Target, a phage gp6-like head-tail connector protein from Sphingobacteriaceae: MTTKEILKLYKIEMIIEQVNGYKIKNFIGGGDMEPFFSLAYATADTVDEDVIPAIQHFLNGNIPPIDPDLGGIGALATIYSDAVRFHNPYNGEIEQTIPLEHFKIIALAWRDFLLH

Starting design, an 86-residue minibinder: QKFDLGTRPDRKFLMRFVIYSLVLVHVLPPDEFKELVKEIFEAVLGKEVSEEDIQEFFEEFLELAEAGDNMAMAEAVIEFIEKHQQ

Co-folded model of the target and the binder:
């Protein structure tokens, strides 16, 4: 699937909002990915330094020694070799499961959007 | 009625609060920004927020917003709401 097809599948839009001449780049949709990217990983540097390496580590079949937990308050994710899973912060239940290959494409698209 | 991070709408609210605050710190005079934050907290809590409580919160929050520390801002917001919504 192309990047465009994956973004459509998850109903993701990456937009620029204008507030008094300031531009805000927002990740819209995608369920729990919305606060994950818009709040916790809102710069290209944080995506490149923290998110992409963690995804690639687990895609390579490595389980230790990288902490599989990403995000924080409002958007907690755990990365597995097959998928990323977002958890409810109060009861721990899985709210969303996304194939790791799809999550990589989405993260790279957001990084590229933040750069331009 | 109470703010609940167990729901997606309230996590989205937290995200928007932080994201817009990162811009508004550069756009609004600090006193106007503080009054906006106070009004938002009063709407979420369904009750008045004392000037002393909002001043204490805002002194830290303004510094965090100027520094662009998104997650620290989010933690400060959650901490304030949870403390006062009992």
């Amino acid at each position: 699937m192309t990047t465009k097809e994956i973004l459509k599948l998850y109903k993701i839009e990456m937009i620029i909002e204008q507030v008094n001449g300031y531009k805000i780049k927002n990740f819209i949709g995608g369920g729990d990915m919305e606060p994950f990217f818009s709040l916790a990983y809102a710069t290209a540097d944080t995506v490149d330094e923290d998110v992409i390496p963690a995804i690639q580590h687990f895609l390579n079949g490595n389980i230790p020694p990288i902490d599989p937990d990403l995000g924080g308050i409002g958007a907690l994710a755990t990365i597995y070799s097959d998928a990323v899973r977002f958890h409810n912060p109060y009861n721990g239940e899985i709210e969303q499961t996304i194939p790791l290959e799809h999550f990589k494409i989405i993260a790279l698209a957001w990084r590229d959007f933040l750069l331009h | 009625q109470k703010f609940d991070l167990g729901t997606r709408p309230d996590r989205k609210f937290l995200m928007r609060f932080v994201i817009y605050s990162l811009v508004l710190v550069h756009v609004l005079p600090p006193d106007e920004f503080k009054e906006l934050v106070k009004e938002i907290f009063e709407a979420v809590l369904g009750k008045e927020v004392s000037e002393e409580d909002i001043q204490e919160f805002f002194e830290e929050f303004l510094e965090l917003a100027e520094a662009g520390d998104n997650m620290a801002m989010a933690e400060a917001v959650i901490e304030f709401i949870e403390k006062h919504q009992q």

The site on the target includes a helical stretch (D32, E34, P35, S38, L39, A40), strand residues (among them E17, V19, Y22, I24, N26 and E95), and loops carrying G72 to G74 and N88 to Y90. The binder meets it with its first and fourth helices and a loop near its N-terminus. All structures and binding effects here are computed, not measured, and may be mistaken.

Each round makes one substitution in the binder and compares it with the reference, the best design so far, beginning with the starting design.

Is V18T expected to enhance or reduce affinity?

Prediction: Neither. V18, in the binder's first helix, packs against target L39, which threonine only grazes. Other contacts come and go, with binder R11 losing its salt bridge to target D32. Threonine's valine-like shape may be why it is tolerated, but the reference stays.

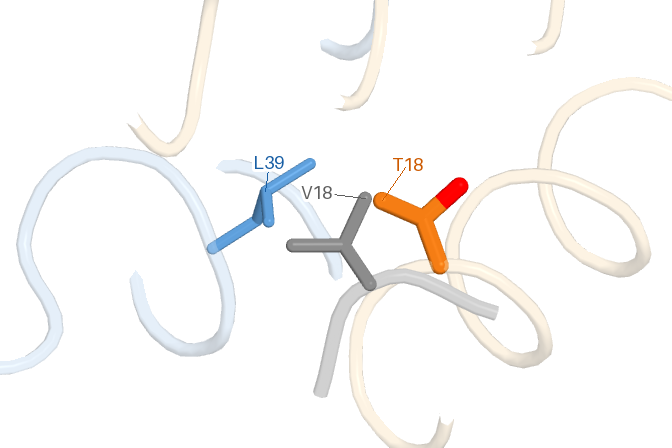
V18T beside target L39, with the old side chain in gray, the new one in orange and target residues in blue. The close-ups each come from a single predicted structure, whose polar contacts are dashed; the text goes by what most predictions agree on, which may be fewer bonds.

Would R11Y be predicted to help or hurt the interaction?

Prediction: Hurt, and badly. R11, in the first helix, forms salt bridges with target D32 and E95 and lies against G74 and P89. With tyrosine, the binder cannot be placed reliably. A neutral ring presumably cannot replace a long, positive side chain between two acids.

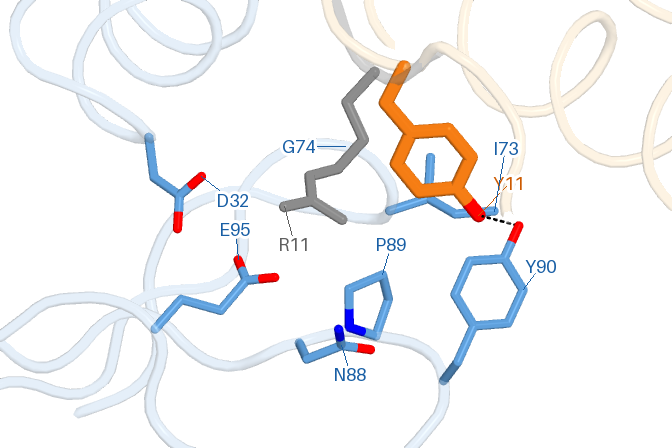
R11Y with target D32, E95 and the nearby loop residues.

Does the V18S variant gain or lose predicted affinity?

Prediction: It loses affinity. Serine makes no lasting contact with the target, where valine packs on L39. The contacts lost elsewhere match those lost with threonine, so the likely difference is that serine lacks a methyl group to offer this hydrophobic spot.

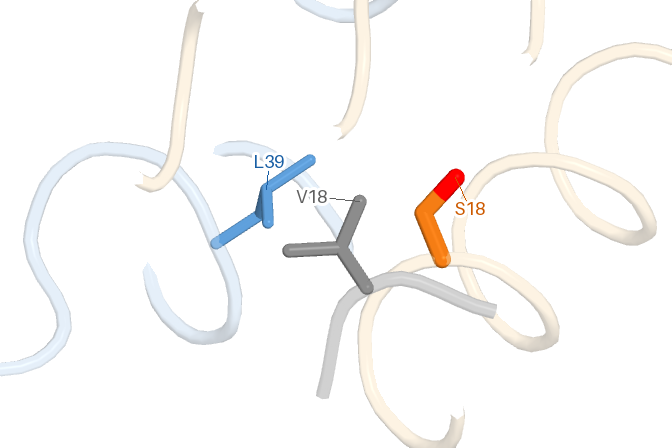
V18S beside target L39.

Is M15F expected to strengthen or weaken binding?

Prediction: Weaken it. M15, in the first helix, rests on target E34, P35, S38 and L39. Phenylalanine keeps P35 and L39 and reaches G74, but gives up E34 and S38, while binder I19 leaves target I24. The rigid ring may be too bulky to sit well against the target helix.

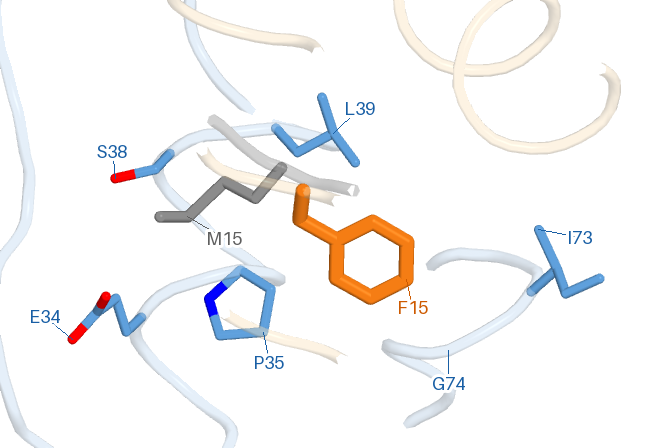
M15F with target E34, P35, S38, L39, I73 and G74.

Would M15L help or hurt in the model?

Prediction: Hurt. Leucine touches the same four target residues as methionine, so the contacts do not explain the loss. Being hydrophobic is apparently not enough here.

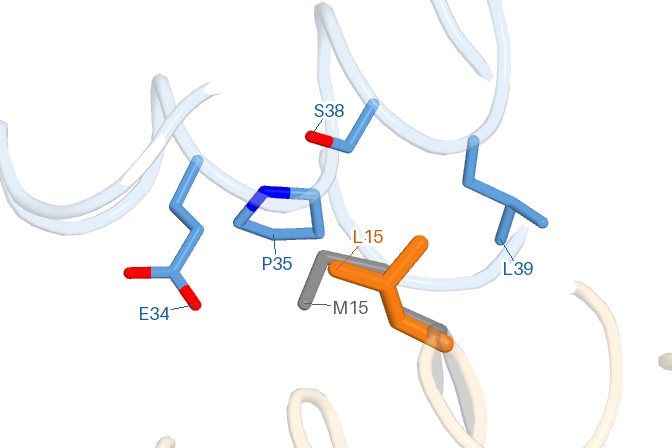
M15L against target E34, P35, S38 and L39.

Is the L14Y variant computed to gain or lose affinity?

Prediction: It loses a great deal. L14, in the first helix, only brushes target I73, yet tyrosine leaves the binder without a dependable placement. So light a contact cannot account for this, though the larger ring might crowd the interface or the binder's own fold.

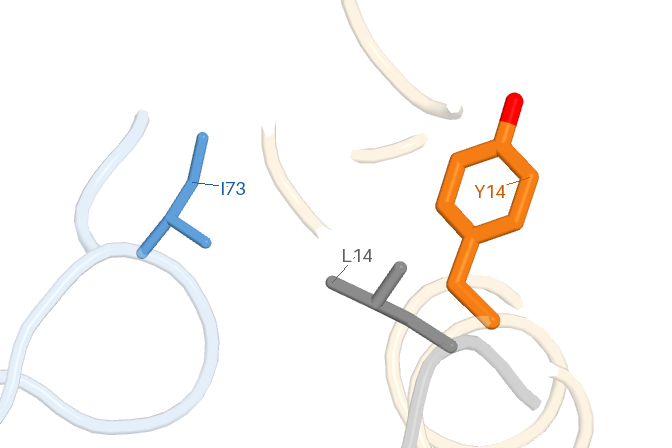
L14Y near target I73.

Should M71F be expected to raise or lower affinity?

Prediction: Lower it. M71, in the fourth helix, packs on target L39, A40 and G72, and phenylalanine keeps only A40. Binder R11 gains a hydrogen bond to the backbone of target G74, but binder E82 loses its bond to target Y90. A flexible chain probably follows this surface better than a flat ring.

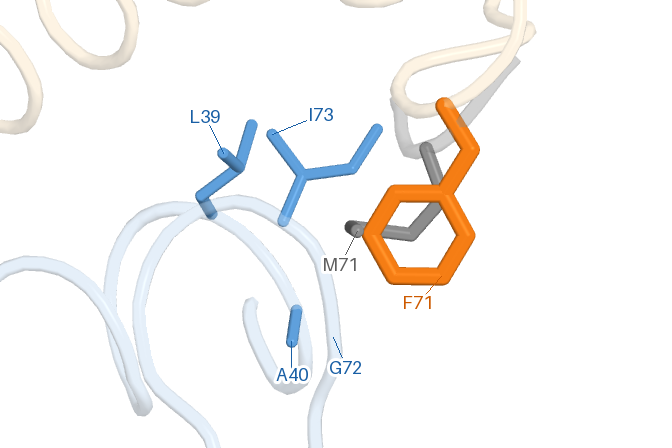
M71F with target L39, A40, G72 and I73.

Would R11H be expected to help or hurt binding?

Prediction: Hurt, by a wide margin. Histidine packs on target G74 and Y90 but makes neither of arginine's salt bridges. The binder shifts, its L5 and G6 lose target Y90 and N88, and its K12 loses the salt bridge to target E34. Together with R11Y, this suggests that arginine's reach and charge anchor the binder.

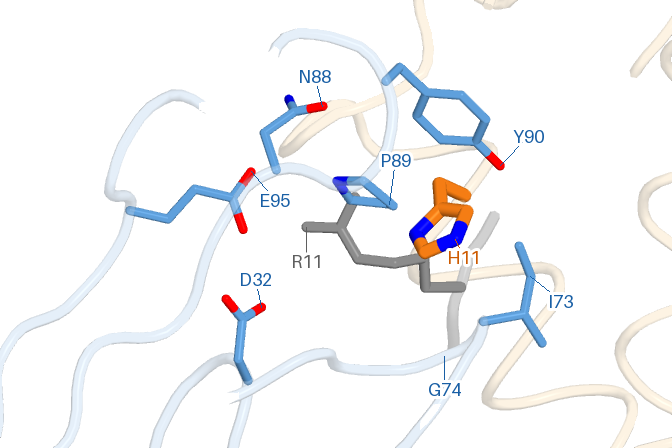
R11H with target D32, G74, Y90, E95 and their neighbors.

Does the L5Y variant gain or lose affinity in the model?

Prediction: It loses affinity. Leucine and tyrosine both pack on target Y90 from the binder's N-terminal loop. Farther off, although binder R11 gains a bond to the target backbone, binder K12 loses its salt bridge, and binder I19 and Y20 leave target I24. The larger side chain may unsettle how the first helix lies.

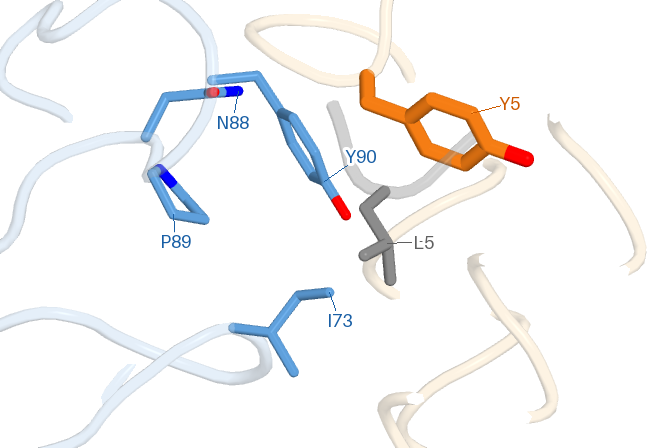
L5Y with target I73, N88, P89 and Y90.

Is I78V expected to be affinity-enhancing or affinity-reducing?

Prediction: Enhancing. Position 78, in the fourth helix, packs on target I73 before and after the substitution, and binder L5 now reaches I73 too. Removing one carbon may let the loop and helix close around this hydrophobic residue. I78V is carried forward as the new reference.

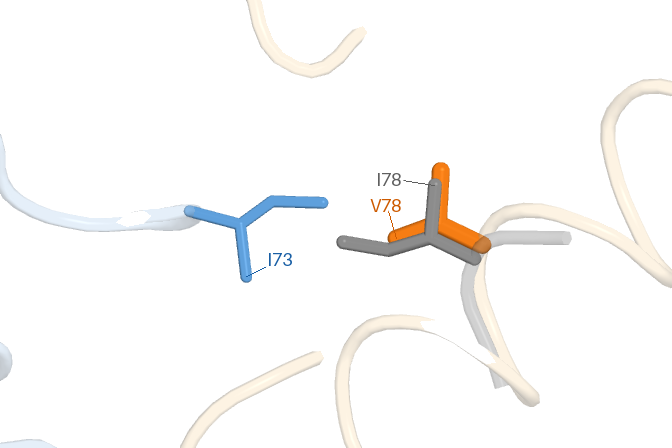
I78V against target I73.

Would E82A be predicted to help or hurt?

Prediction: Hurt. E82, farther along the fourth helix, hydrogen-bonds to target Y90, a natural pairing of carboxylate and tyrosine hydroxyl. Alanine is short and nonpolar and holds no contact with the target, so the missing bond is the likely cost.

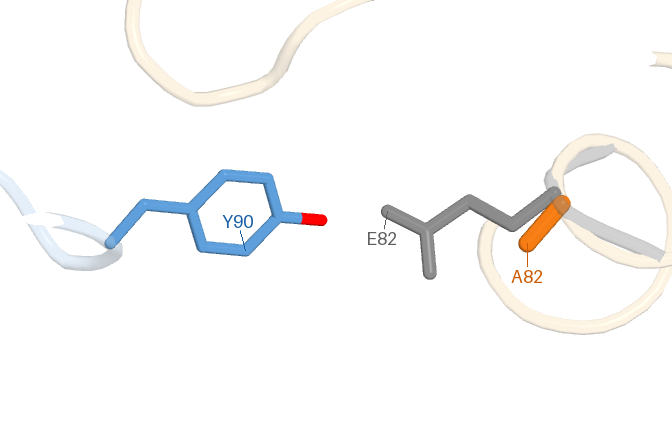
E82A near target Y90.

Does the D4N variant gain or lose computed affinity?

Prediction: Neither; affinity is essentially unchanged. D4, in the N-terminal loop, just skims target Y90, while asparagine packs against it. Neither the closer contact nor the loss of charge seems to matter much, and D4N is not kept.

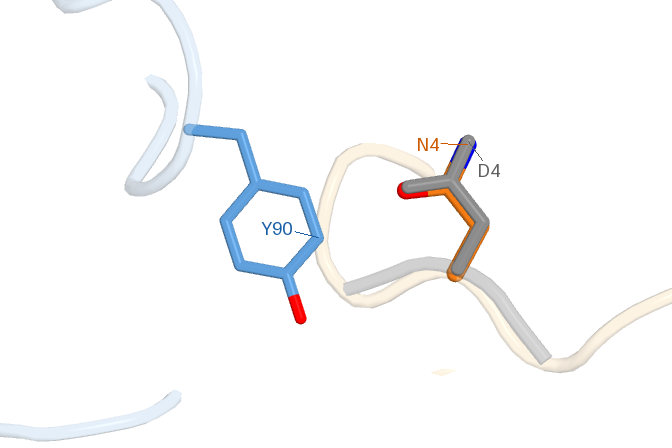
D4N beside target Y90.

Is M15V expected to enhance or reduce affinity?

Prediction: Enhance it. In the current reference, M15 touches target E34, P35 and S38, whereas valine touches P35, S38 and L39. Binder L14, I19 and L22 pick up target L39, N26 and I24, respectively. In exchange, binder I19 leaves target S38, and binder Y20 loses target I24 and its hydrogen bond to E17. A side chain more compact than methionine, leucine or phenylalanine may let the helix settle more snugly. M15V joins I78V in the reference.

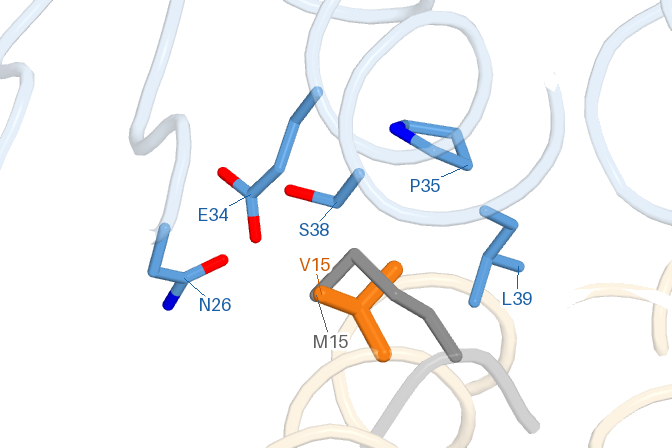
M15V with target N26, E34, P35, S38 and L39.

Would K12R help or hurt the modelled interaction?

Prediction: Hurt. Arginine keeps the salt bridge that K12 makes from the first helix to target E34, and binder R16 and Y20 gain polar contacts with target E17. However, binder I19, L22 and V27 lose their packing on target N26, I24 and V19. That packing may be worth more than the added bonds.

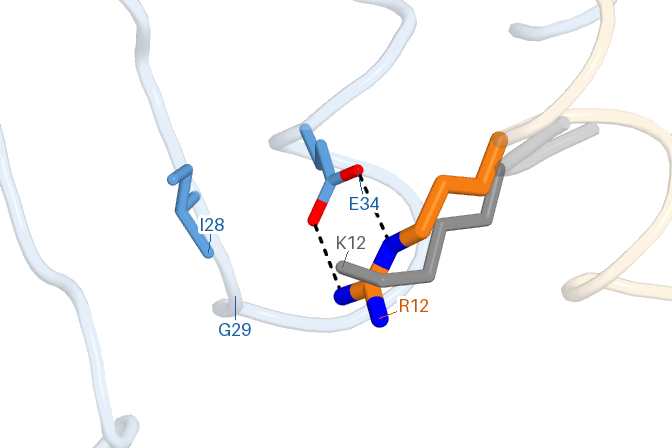
K12R with target I28, G29 and E34.

Is the V15E variant predicted to gain or lose affinity?

Prediction: It loses heavily. Glutamate still touches target S38 and L39, but leaves P35 and brings its negative charge close to target E34. The packing that binder L14, I19 and L22 gained with valine also disappears. Charge repulsion at a largely nonpolar spot is the probable cause.

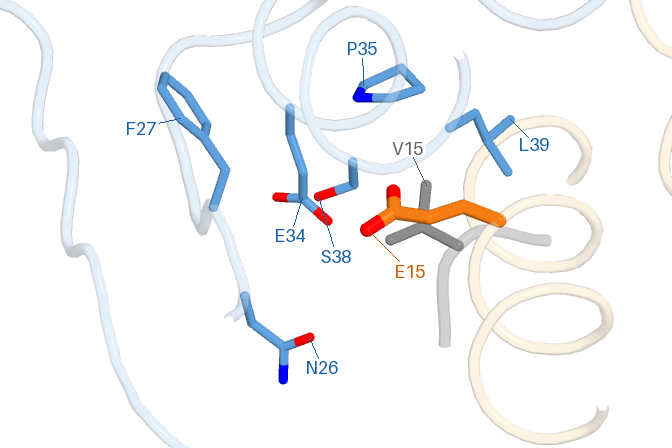
V15E with target E34, P35, S38, L39 and nearby residues.

Is K12L expected to strengthen or weaken binding?

Prediction: Weaken it. Leucine packs against target E34 but cannot form lysine's salt bridge. Binder V27 also loses target V19, while binder R11 gains a bond to the backbone of target G74. Charge probably matters at position 12, though K12R suggests that charge alone is not sufficient.

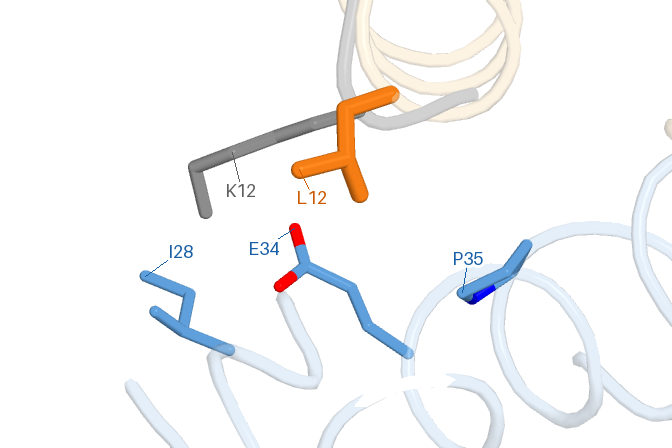
K12L with target I28, E34 and P35.

Would R8Y be expected to help or hurt?

Prediction: Neither, really. R8, early in the first helix, packs on target G31 and forms a salt bridge with D32. Tyrosine keeps only the packing, and binder Y20 regains its hydrogen bond to target E17. The bridge may be dispensable because binder R11 also pairs with D32. The reference is unchanged.

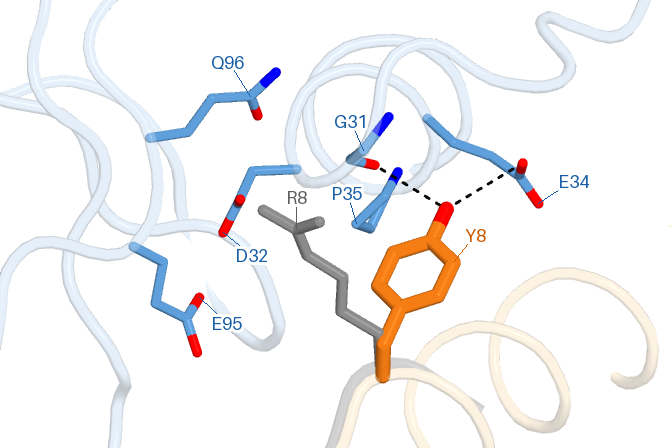
R8Y with target G31, D32 and surrounding residues.

The best design overall carries I78V and M15V, and is predicted to bind much better than the starting design: QKFDLGTRPDRKFLVRFVIYSLVLVHVLPPDEFKELVKEIFEAVLGKEVSEEDIQEFFEEFLELAEAGDNMAMAEAVVEFIEKHQQ

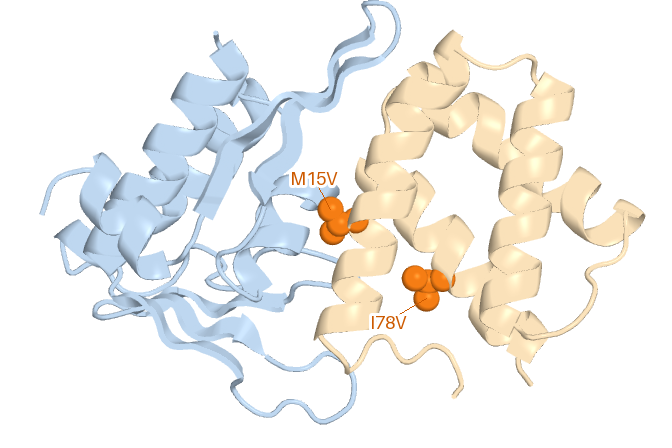
The final complex, with the target in pale blue, the binder in pale orange and the side chains that differ from the start as orange spheres.

What does this target want from a binder?

The predictions favor a charged anchor beside closely fitted hydrophobic packing. On the binder, the anchor is arginine at 11, reaching target D32 and E95, supported by lysine at 12 facing target E34. Glutamate at 82 supplies a hydrogen bond to target Y90. The charges at binder positions 4 and 8 appear to matter less.

For packing, the predictions favor binder valine at 15 against target P35, S38 and L39, valine at 78 and leucine at 5 around target I73, and flexible methionine at 71 across target L39, A40 and G72. Binder position 18 takes valine or threonine beside target L39, but does less well with serine.

The predictions argue against aromatic rings at binder positions 5, 11, 14, 15 and 71, against replacing lysine at 12 with arginine or leucine, and against leucine or, above all, a negative charge at 15. Both predicted gains come from making a hydrophobic side chain smaller, after which other binder residues make new contacts with the target.